Q: What chemical problem does this site pose?

A: The target, an RKD1-like protein from Pentapetalae, presents a mostly helical surface where greasy side chains lie among charged and polar ones. A binder, here a nanobody, has to cover the former without stripping water from the latter and leaving them unpartnered. The structures and outcomes that follow are all computed predictions, untested by experiment.

Q: These are the sequences, each numbered sequentially rather than by an antibody scheme.

Target: MGYINCGMQRERTRNLTLKEIENYFHLPIEKAAKKMEFSATVVKKICRKYGLSRWPHRKIQSMEKKISNWVESLSSNDPKERARAKKEIENLQREIAKFGEGSSKLGDD

Starting nanobody: QVQLQESGGGLVQAGGSLRLSCAASGNPFGFRYLGWYRQAPGKEREFVAAIRIDGSTNYADSVKGRFTISRDNAKNTVYLQMNSLKPEDTAVYYCASILSFYWGQGTQVTVSS

Computed backbone of the complex, before any changes:
């Protein structure tokens, strides 16, 4: 919880946190910013402050589509295909989760 | 970050019906693809049905024609209508967020012959 201290900005009386922003990573940044009632510029600045240089919507969307394709294989009559689908879905779930936790963690080269 | 609360399980005679509900709260991303799995004693948890936020669905072959998954996006709630129930449908049914690792606590469905 917190507030943006910009004087007379009543609709912006709270500080926007990375945790709140992370809830909207699956949306295009303009739509995410609108839902949070902040400008996309402010959202980008906060993300960059915590080490997120690119808004991840398209990457998350791509992983969502891959999961959807693997879900079809969960109904396969082949137990090996079902097990593979479960494993692939779990791997993609873990990749998506990185954007909700540790999104502020910078890669150390 | 996603909480899932199942309800609607119980004991029912073969041929009967039950409707399960799952209310989702937390991160809105986790509501985009919701589903049901089930686990009978001594067996692996298996996929039952899933529904995307756009309403498109997937079903396991064993439940097609008998079970219908639906959702109310305003309430972030998914439903599983189970008709023509068989003793083989006896299991704990878990609501799941397909895009994340979150599961509900499960609700018991018992179908007696």
């Amino acid at each position: 919880m917190g507030y943006i201290n910009c004087g007379m900005q009543r609709e912006r009386t709270r500080n926007l946190t990375l945790k709140e922003i992370e809830n909207y990573f699956h949306l295009p940044i303009e739509k995410a910013a609108k839902k949070m009632e902040f400008s996309a510029t402010v959202v980008k600045k906060i993300c960059r402050k915590y080490g997120l240089s690119r808004w991840p919507h398209r990457k998350i969307q791509s992983m969502e589509k891959k999961i959807s394709n693997w879900v079809e294989s969960l109904s396969s009559n082949d137990p090996k295909e079902r097990a593979r689908a479960k494993k692939e879905i779990e791997n993609l779930q873990r990749e998506i989760a990185k954007f909700g936790e540790g999104s502020s963690k910078l890669g150390d080269d | 970050q996603v909480q899932l609360q199942e309800s609607g399980g119980g004991l029912v005679q073969a041929g009967g019906s039950l409707r399960l509900s799952c209310a989702a709260s937390g991160n809105p991303f986790g509501f985009r693809y919701l589903g049901w799995y089930r686990q009978a004693p001594g067996k692996e948890r298996e996929f039952v049905a899933a529904i995307r936020i756009d309403g498109s669905t997937n079903y396991a072959d064993s439940v097609k024609g008998r079970f219908t998954i639906s959702r109310d996006n305003a309430k972030n709630t998914v439903y599983l209508q189970m008709n023509s129930l068989k003793p083989e449908d006896t299991a704990v049914y878990y609501c799941a967020s397909i895009l994340s690792f979150y599961w509900g606590q499960g609700t018991q469905v018992t179908v007696s012959s």

The first step makes p.Asn58Thr in CDR2 and p.Ser100Glu in CDR3. Asn58 lies against the target's Val71, and Ser100 makes a backbone hydrogen bond with its Gln93. What happens?

A: The variant ranks far worse and is dropped. It has no reliably predicted binding position, so neither contacts nor blame can be assigned.

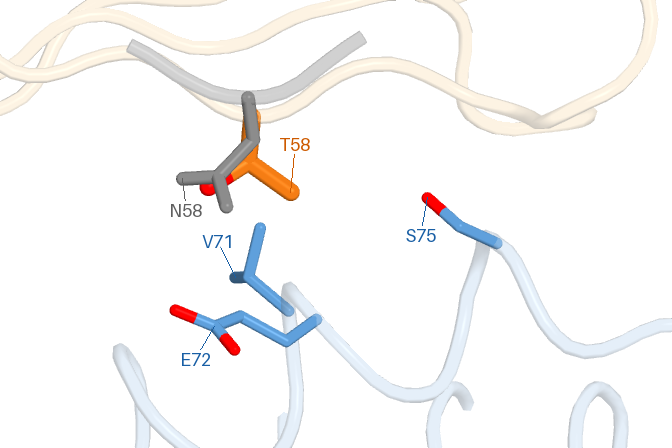
The p.Asn58Thr site near target Val71, Glu72 and Ser75, with the old side chain gray, the new orange and target residues blue. The close-ups each come from a single predicted structure, whose polar contacts are dashed; the discussion ignores those that don't recur across predictions.

Q: Next come p.Arg32His in CDR1 and p.Phe101Tyr. Arg32 meets the target's His26 and forms a salt bridge with its Glu64; Phe101 rests on target Glu90, Gln93 and Arg94.

A: This also ranks far worse than the start, and its placement is uncertain. Shorter, mostly neutral histidine may fail to pair with Glu64, though the tyrosine could also be responsible.

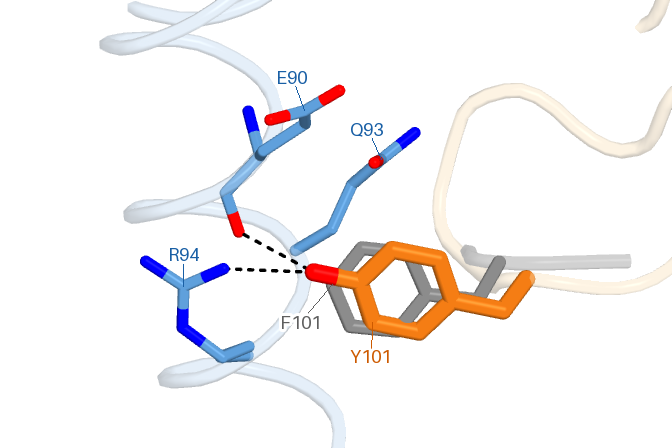
The p.Phe101Tyr site beside target Glu90, Gln93 and Arg94.

Q: What about p.Phe101Gln alone, replacing the ring that lies on those three target residues?

A: It ranks better and becomes the best design so far. Gln101 keeps only the contact with target Gln93. A polar amide probably suits this charged, polar stretch more than a hydrophobic ring does, even while touching less.

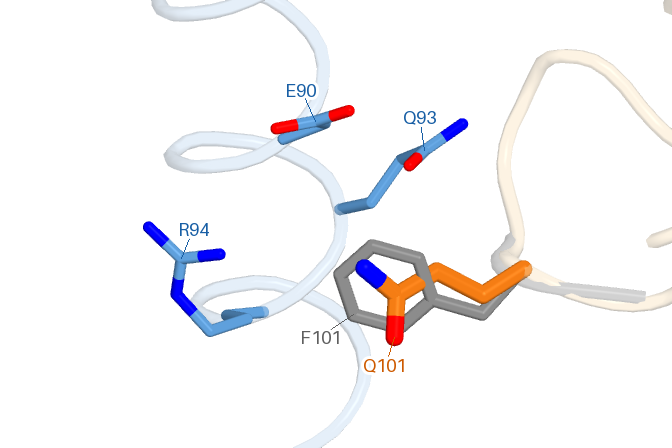
The p.Phe101Gln mutation with target Glu90, Gln93 and Arg94.

Q: On that background, p.Arg32Ser changes the partner of target Glu64, and p.Leu99Arg changes a CDR3 residue lying against target Glu64 and Ile67.

A: The pair ranks far worse, with no dependable model of the complex. Losing the salt bridge or pushing a charge against Ile67 could each be costly.

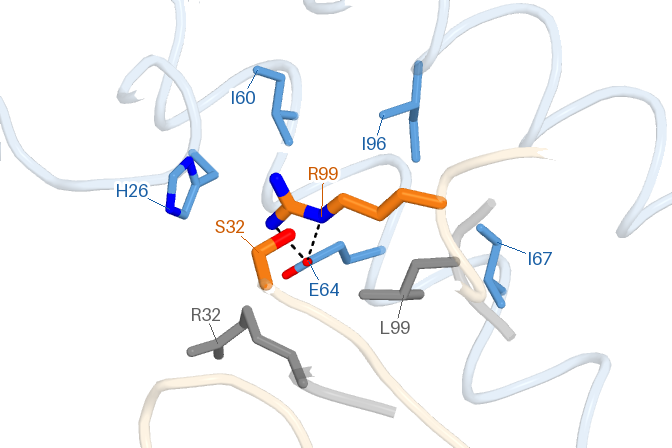
The p.Leu99Arg and p.Arg32Ser mutations near target His26, Ile60, Glu64, Ile67 and Ile96.

Q: And p.Phe29Leu with p.Ile98Asn? Phe29, in CDR1, nestles against the target's His26, Ile60 and Ile96, while Ile98 hydrogen-bonds through its backbone to target Gln93.

A: Again the result ranks far worse, and the nanobody cannot be placed with confidence. Both mutations reduce hydrophobic surface, a plausible but unconfirmed cause.

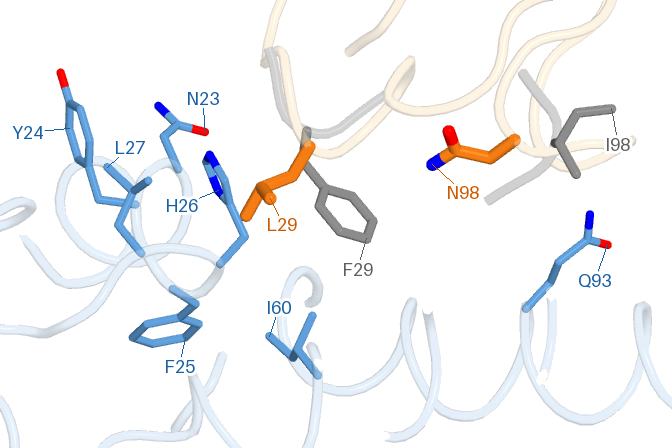
The p.Phe29Leu and p.Ile98Asn variant laid onto the earlier design's pose, near target His26, Ile60 and Gln93.

Q: How does p.Phe29Trp fare, putting a larger ring against target His26, Ile60 and Ile96?

A: It ranks worse, so Phe29 stays. Tryptophan retains all three neighbours and adds a hydrogen bond to target Glu64; these contacts do not explain the decline.

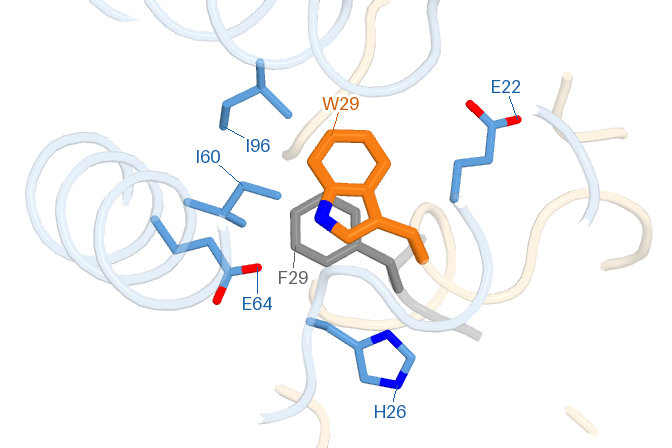
The p.Phe29Trp mutation among target Glu22, His26, Ile60, Glu64 and Ile96.

Q: Now p.Phe29Leu, at the same spot, accompanies p.Leu99Phe, where leucine touches target Glu64 and Ile67.

A: This ranks worse than the best design so far. Phe99 keeps both of the leucine's neighbours, but Leu29 reaches only target His26. Losing both isoleucines suggests that leucine is too small at 29, although the mutations are not separated.

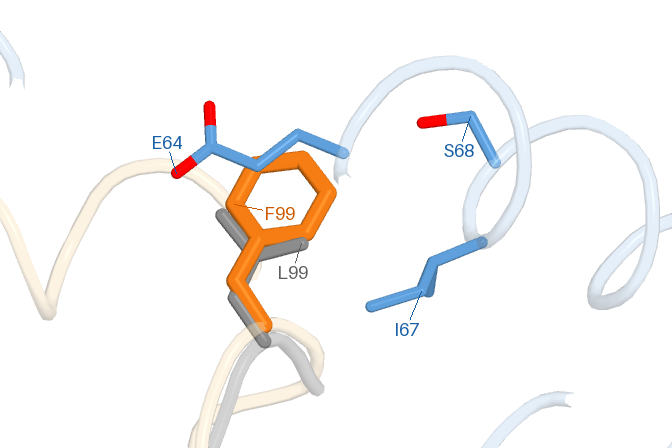
The p.Leu99Phe site beside target Glu64, Ile67 and Ser68.

Q: Another step combines p.Phe29Trp, again facing target His26, Ile60 and Ile96, with p.Tyr33Ile in CDR1. Tyr33 covers the target's Ser68 and Val71.

A: Together they rank better, and both are carried forward. Trp29 keeps its neighbours and again bonds to target Glu64, while Ile33 touches only Ser68. The binder's Asn58 gains target Glu72, and its framework Phe47 loses Val71. Since tryptophan alone ranks worse, Ile33 makes the difference in this background, perhaps because a compact side chain lets the surfaces settle differently.

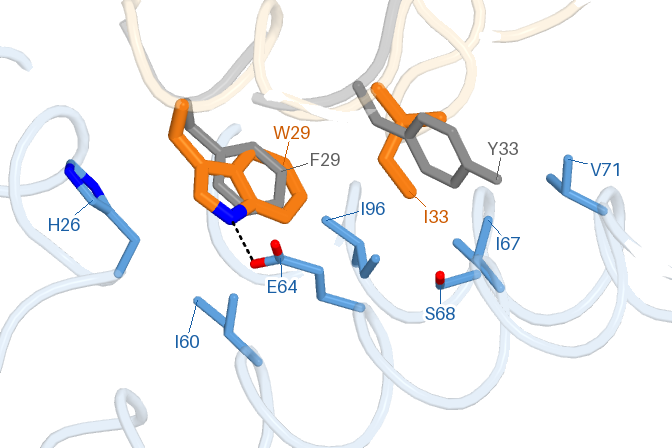
The p.Phe29Trp and p.Tyr33Ile mutations with target His26, Ile60, Glu64, Ser68, Val71 and Ile96.

Q: What of p.Tyr59Lys in CDR2 with p.Ile98Met? Tyr59 makes a backbone hydrogen bond to target Ser75; Ile98 makes one to target Gln93 and now also meets Val71.

A: The ranking is about the same, and neither is kept. All those contacts survive. Backbone bonds need no particular side chain, and methionine remains hydrophobic beside Val71, which probably explains the tolerance.

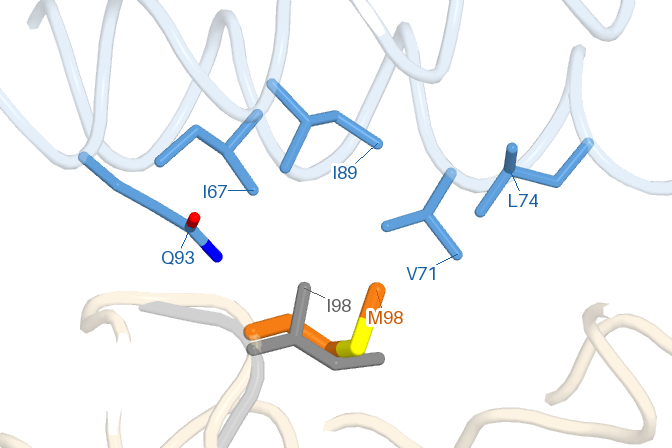
The p.Ile98Met site near target Ile67, Val71, Leu74, Ile89 and Gln93.

Q: In CDR2, Arg52 hydrogen-bonds to both the side chain and backbone of target Ser68. What does p.Arg52Ser do?

A: It ranks worse. Ser52 makes no lasting contact with the target, presumably being too short to span the gap that arginine crosses.

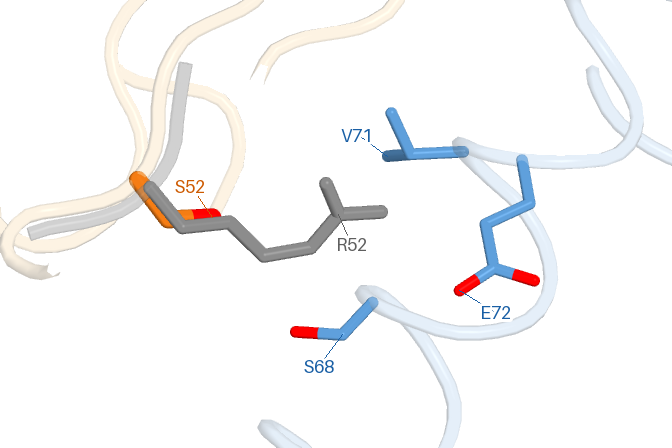
The p.Arg52Ser mutation opposite target Ser68, Val71 and Glu72.

Q: Then there are p.Pro28Gln and p.Gly30Leu, flanking Trp29. Neither old residue consistently touches the target in the best design so far.

A: The variant ranks better, and both mutations stay. Gln28 remains out of contact and Leu30 only grazes target Ile96. However, Trp29 trades its bond to target Glu64 for one to the Glu22 backbone and gains Asn23, while the binder's Leu99 reaches Ile96. Proline and glycine strongly influence backbone shape, so replacing them may reseat the loop, but neither mutation can be credited alone.

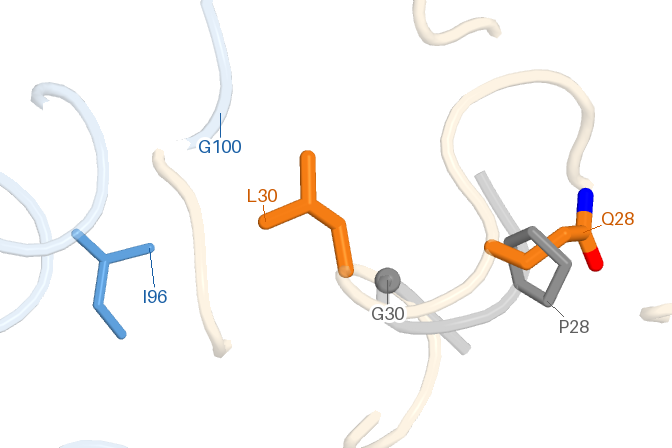
The p.Gly30Leu and p.Pro28Gln mutations near target Ile96 and Gly100.

Q: How about p.Ile33Met with p.Ser97Leu? Ile33 sits against target Ser68, and Ser97, in CDR3, brushes target Gln93.

A: That combination ranks worse. Met33 adds target Ile67, Leu97 has no persistent contact, and the binder's Glu44 gains a salt bridge with target Lys86. The extra contacts bring no net benefit, and the cause is unclear.

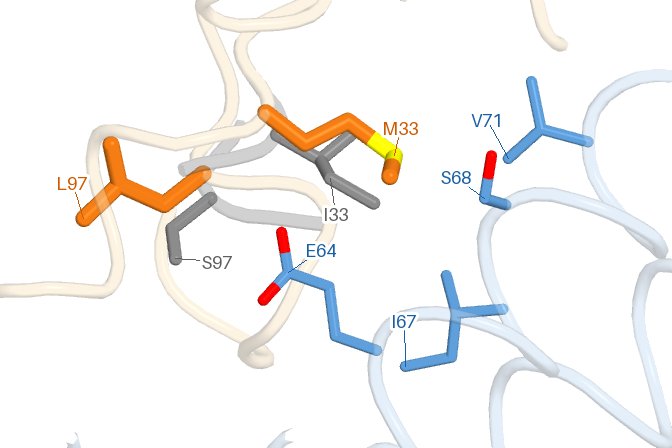
The p.Ile33Met and p.Ser97Leu mutations with target Glu64, Ile67, Ser68 and Val71.

Q: Consider p.Tyr59Phe and p.Gln101Glu. Tyr59 has its backbone bond to target Ser75, and Gln101 leans on target Gln93.

A: They leave the ranking essentially unchanged and are not adopted. Phe59 preserves the bond, while Glu101 skims target Gln93 and Arg94. This fits a backbone role for 59 and a loosely held, polar position at 101.

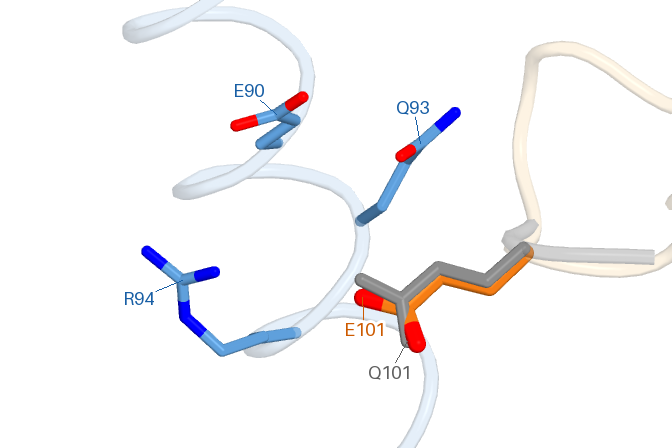
The p.Gln101Glu site beside target Glu90, Gln93 and Arg94.

Q: What if p.Ile33Glu alone replaces the side chain resting on target Ser68?

A: The design ranks far worse. Glu33 does hydrogen-bond to Ser68; elsewhere the binder's Phe47 regains target Val71 and its Asn27 loses target Asn23. One hydrogen bond probably cannot repay partly burying a carboxylate near the target's hydrophobic Ile67 and Val71 and acidic Glu64.

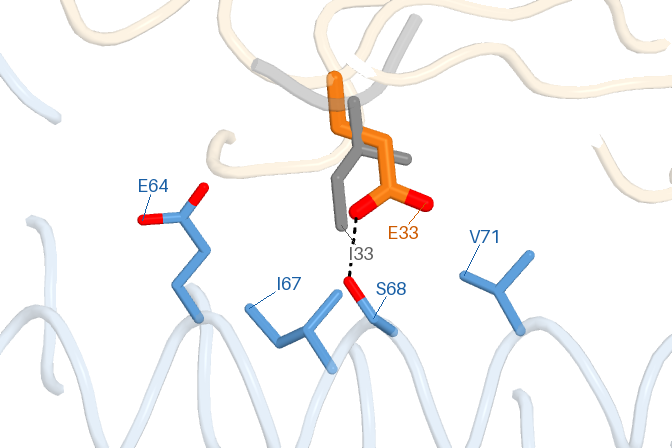
The p.Ile33Glu mutation facing target Glu64, Ile67, Ser68 and Val71.

Q: Next, p.Arg52Gly comes with p.Leu99Ile. Arg52 bonds to target Ser68, and Leu99 contacts target Glu64, Ile67 and Ile96.

A: This step ranks worse. Gly52 loses touch with the target, and Ile99 keeps Glu64 and Ile96 but not Ile67. Given the result with serine at 52, losing arginine may be explanation enough, though isoleucine could contribute.

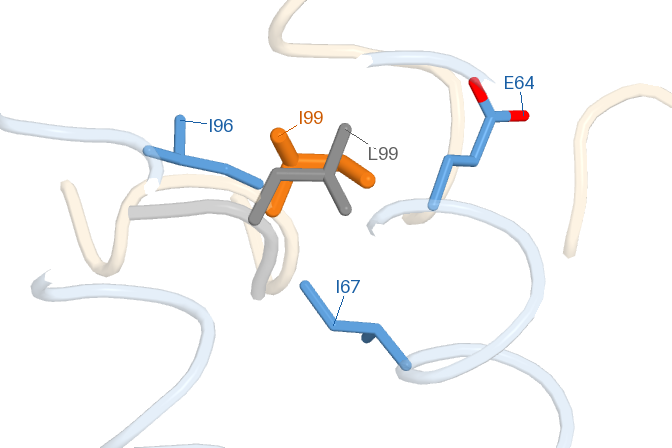
The p.Leu99Ile site with target Glu64, Ile67 and Ile96.

Q: And p.Asn58Ser, where asparagine lies against target Val71 and Glu72?

A: It ranks about level, so Asn58 remains. Serine keeps Val71 and hydrogen-bonds to Glu72, and the binder's Phe47 regains Val71. Either small polar residue appears to serve here.

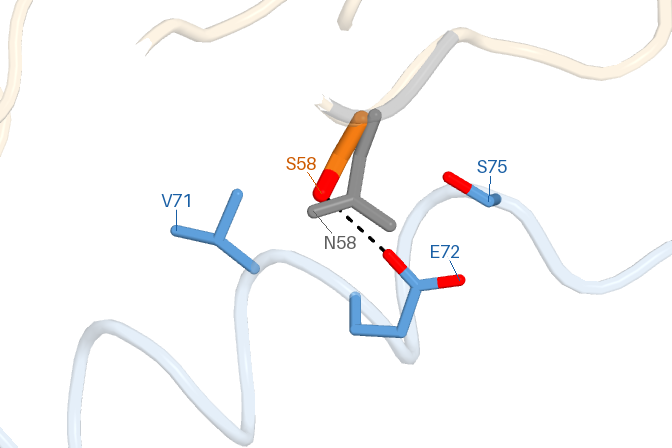
The p.Asn58Ser mutation near target Val71, Glu72 and Ser75.

Q: What happens with p.Arg32Thr and p.Leu99Ile? Arg32 holds the salt bridge to target Glu64, and Leu99 meets target Glu64, Ile67 and Ile96.

A: The variant ranks worse and is set aside. Ile99 keeps all three neighbours, and the binder's Ile33 gains Ile67, but Thr32 hardly reaches Glu64. The lost salt bridge is the likelier cause, although neither mutation is tried alone.

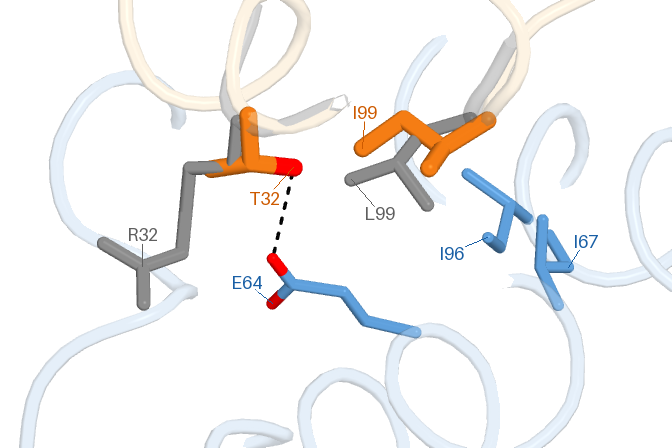
The p.Leu99Ile and p.Arg32Thr mutations beside target Glu64, Ile67 and Ile96.

Q: Which design is best overall?

A: The one carrying p.Pro28Gln, p.Phe29Trp, p.Gly30Leu, p.Tyr33Ile and p.Phe101Gln. It ranks far better than the start, with a confidently predicted interface.

Final nanobody: QVQLQESGGGLVQAGGSLRLSCAASGNQWLFRILGWYRQAPGKEREFVAAIRIDGSTNYADSVKGRFTISRDNAKNTVYLQMNSLKPEDTAVYYCASILSQYWGQGTQVTVSS

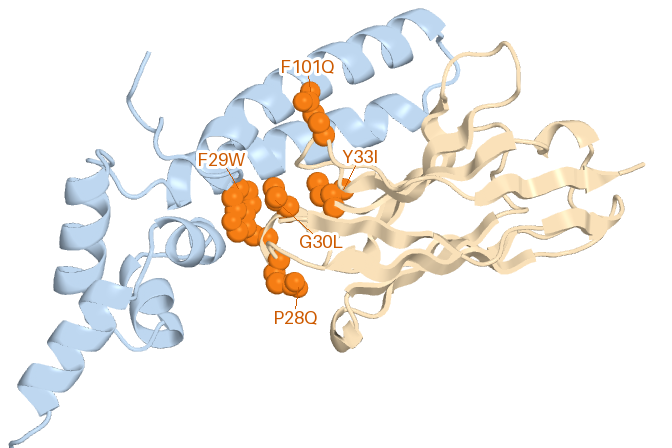
The final complex, target pale blue and binder pale orange, with side chains that differ from the start as orange spheres.

Q: So what does this target want from a binder?

A: The predictions favor a large aromatic residue at binder position 29, set against the target's His26, Ile60 and Ile96 and, in the final design, also its Asn23, Phe99 and Gly100. Tryptophan succeeds there only in company with Ile33, and the design improves further with Gln28 and Leu30 alongside. Binder Leu99 supplies hydrophobic cover for target Ile67 and Ile96.

They also favor two long-reaching binder arginines: Arg32 pairing with target Glu64, and Arg52 bonding to target Ser68. The evidence is more direct for Arg52, since Arg32 only ever changes with another residue. The binder's position 33 does best compact and nonpolar, 101 polar, and 58 accepts asparagine or serine. Backbone bonds from binder positions 59, 98 and 100 hold target Ser75 and Gln93, with side-chain latitude evident at 59.

The things to avoid are a negative charge at 33, short replacements for either arginine and, more tentatively, a smaller residue at 29 or a polar one at 98 or 99. An added hydrogen bond or salt bridge is not enough by itself to expect tighter binding.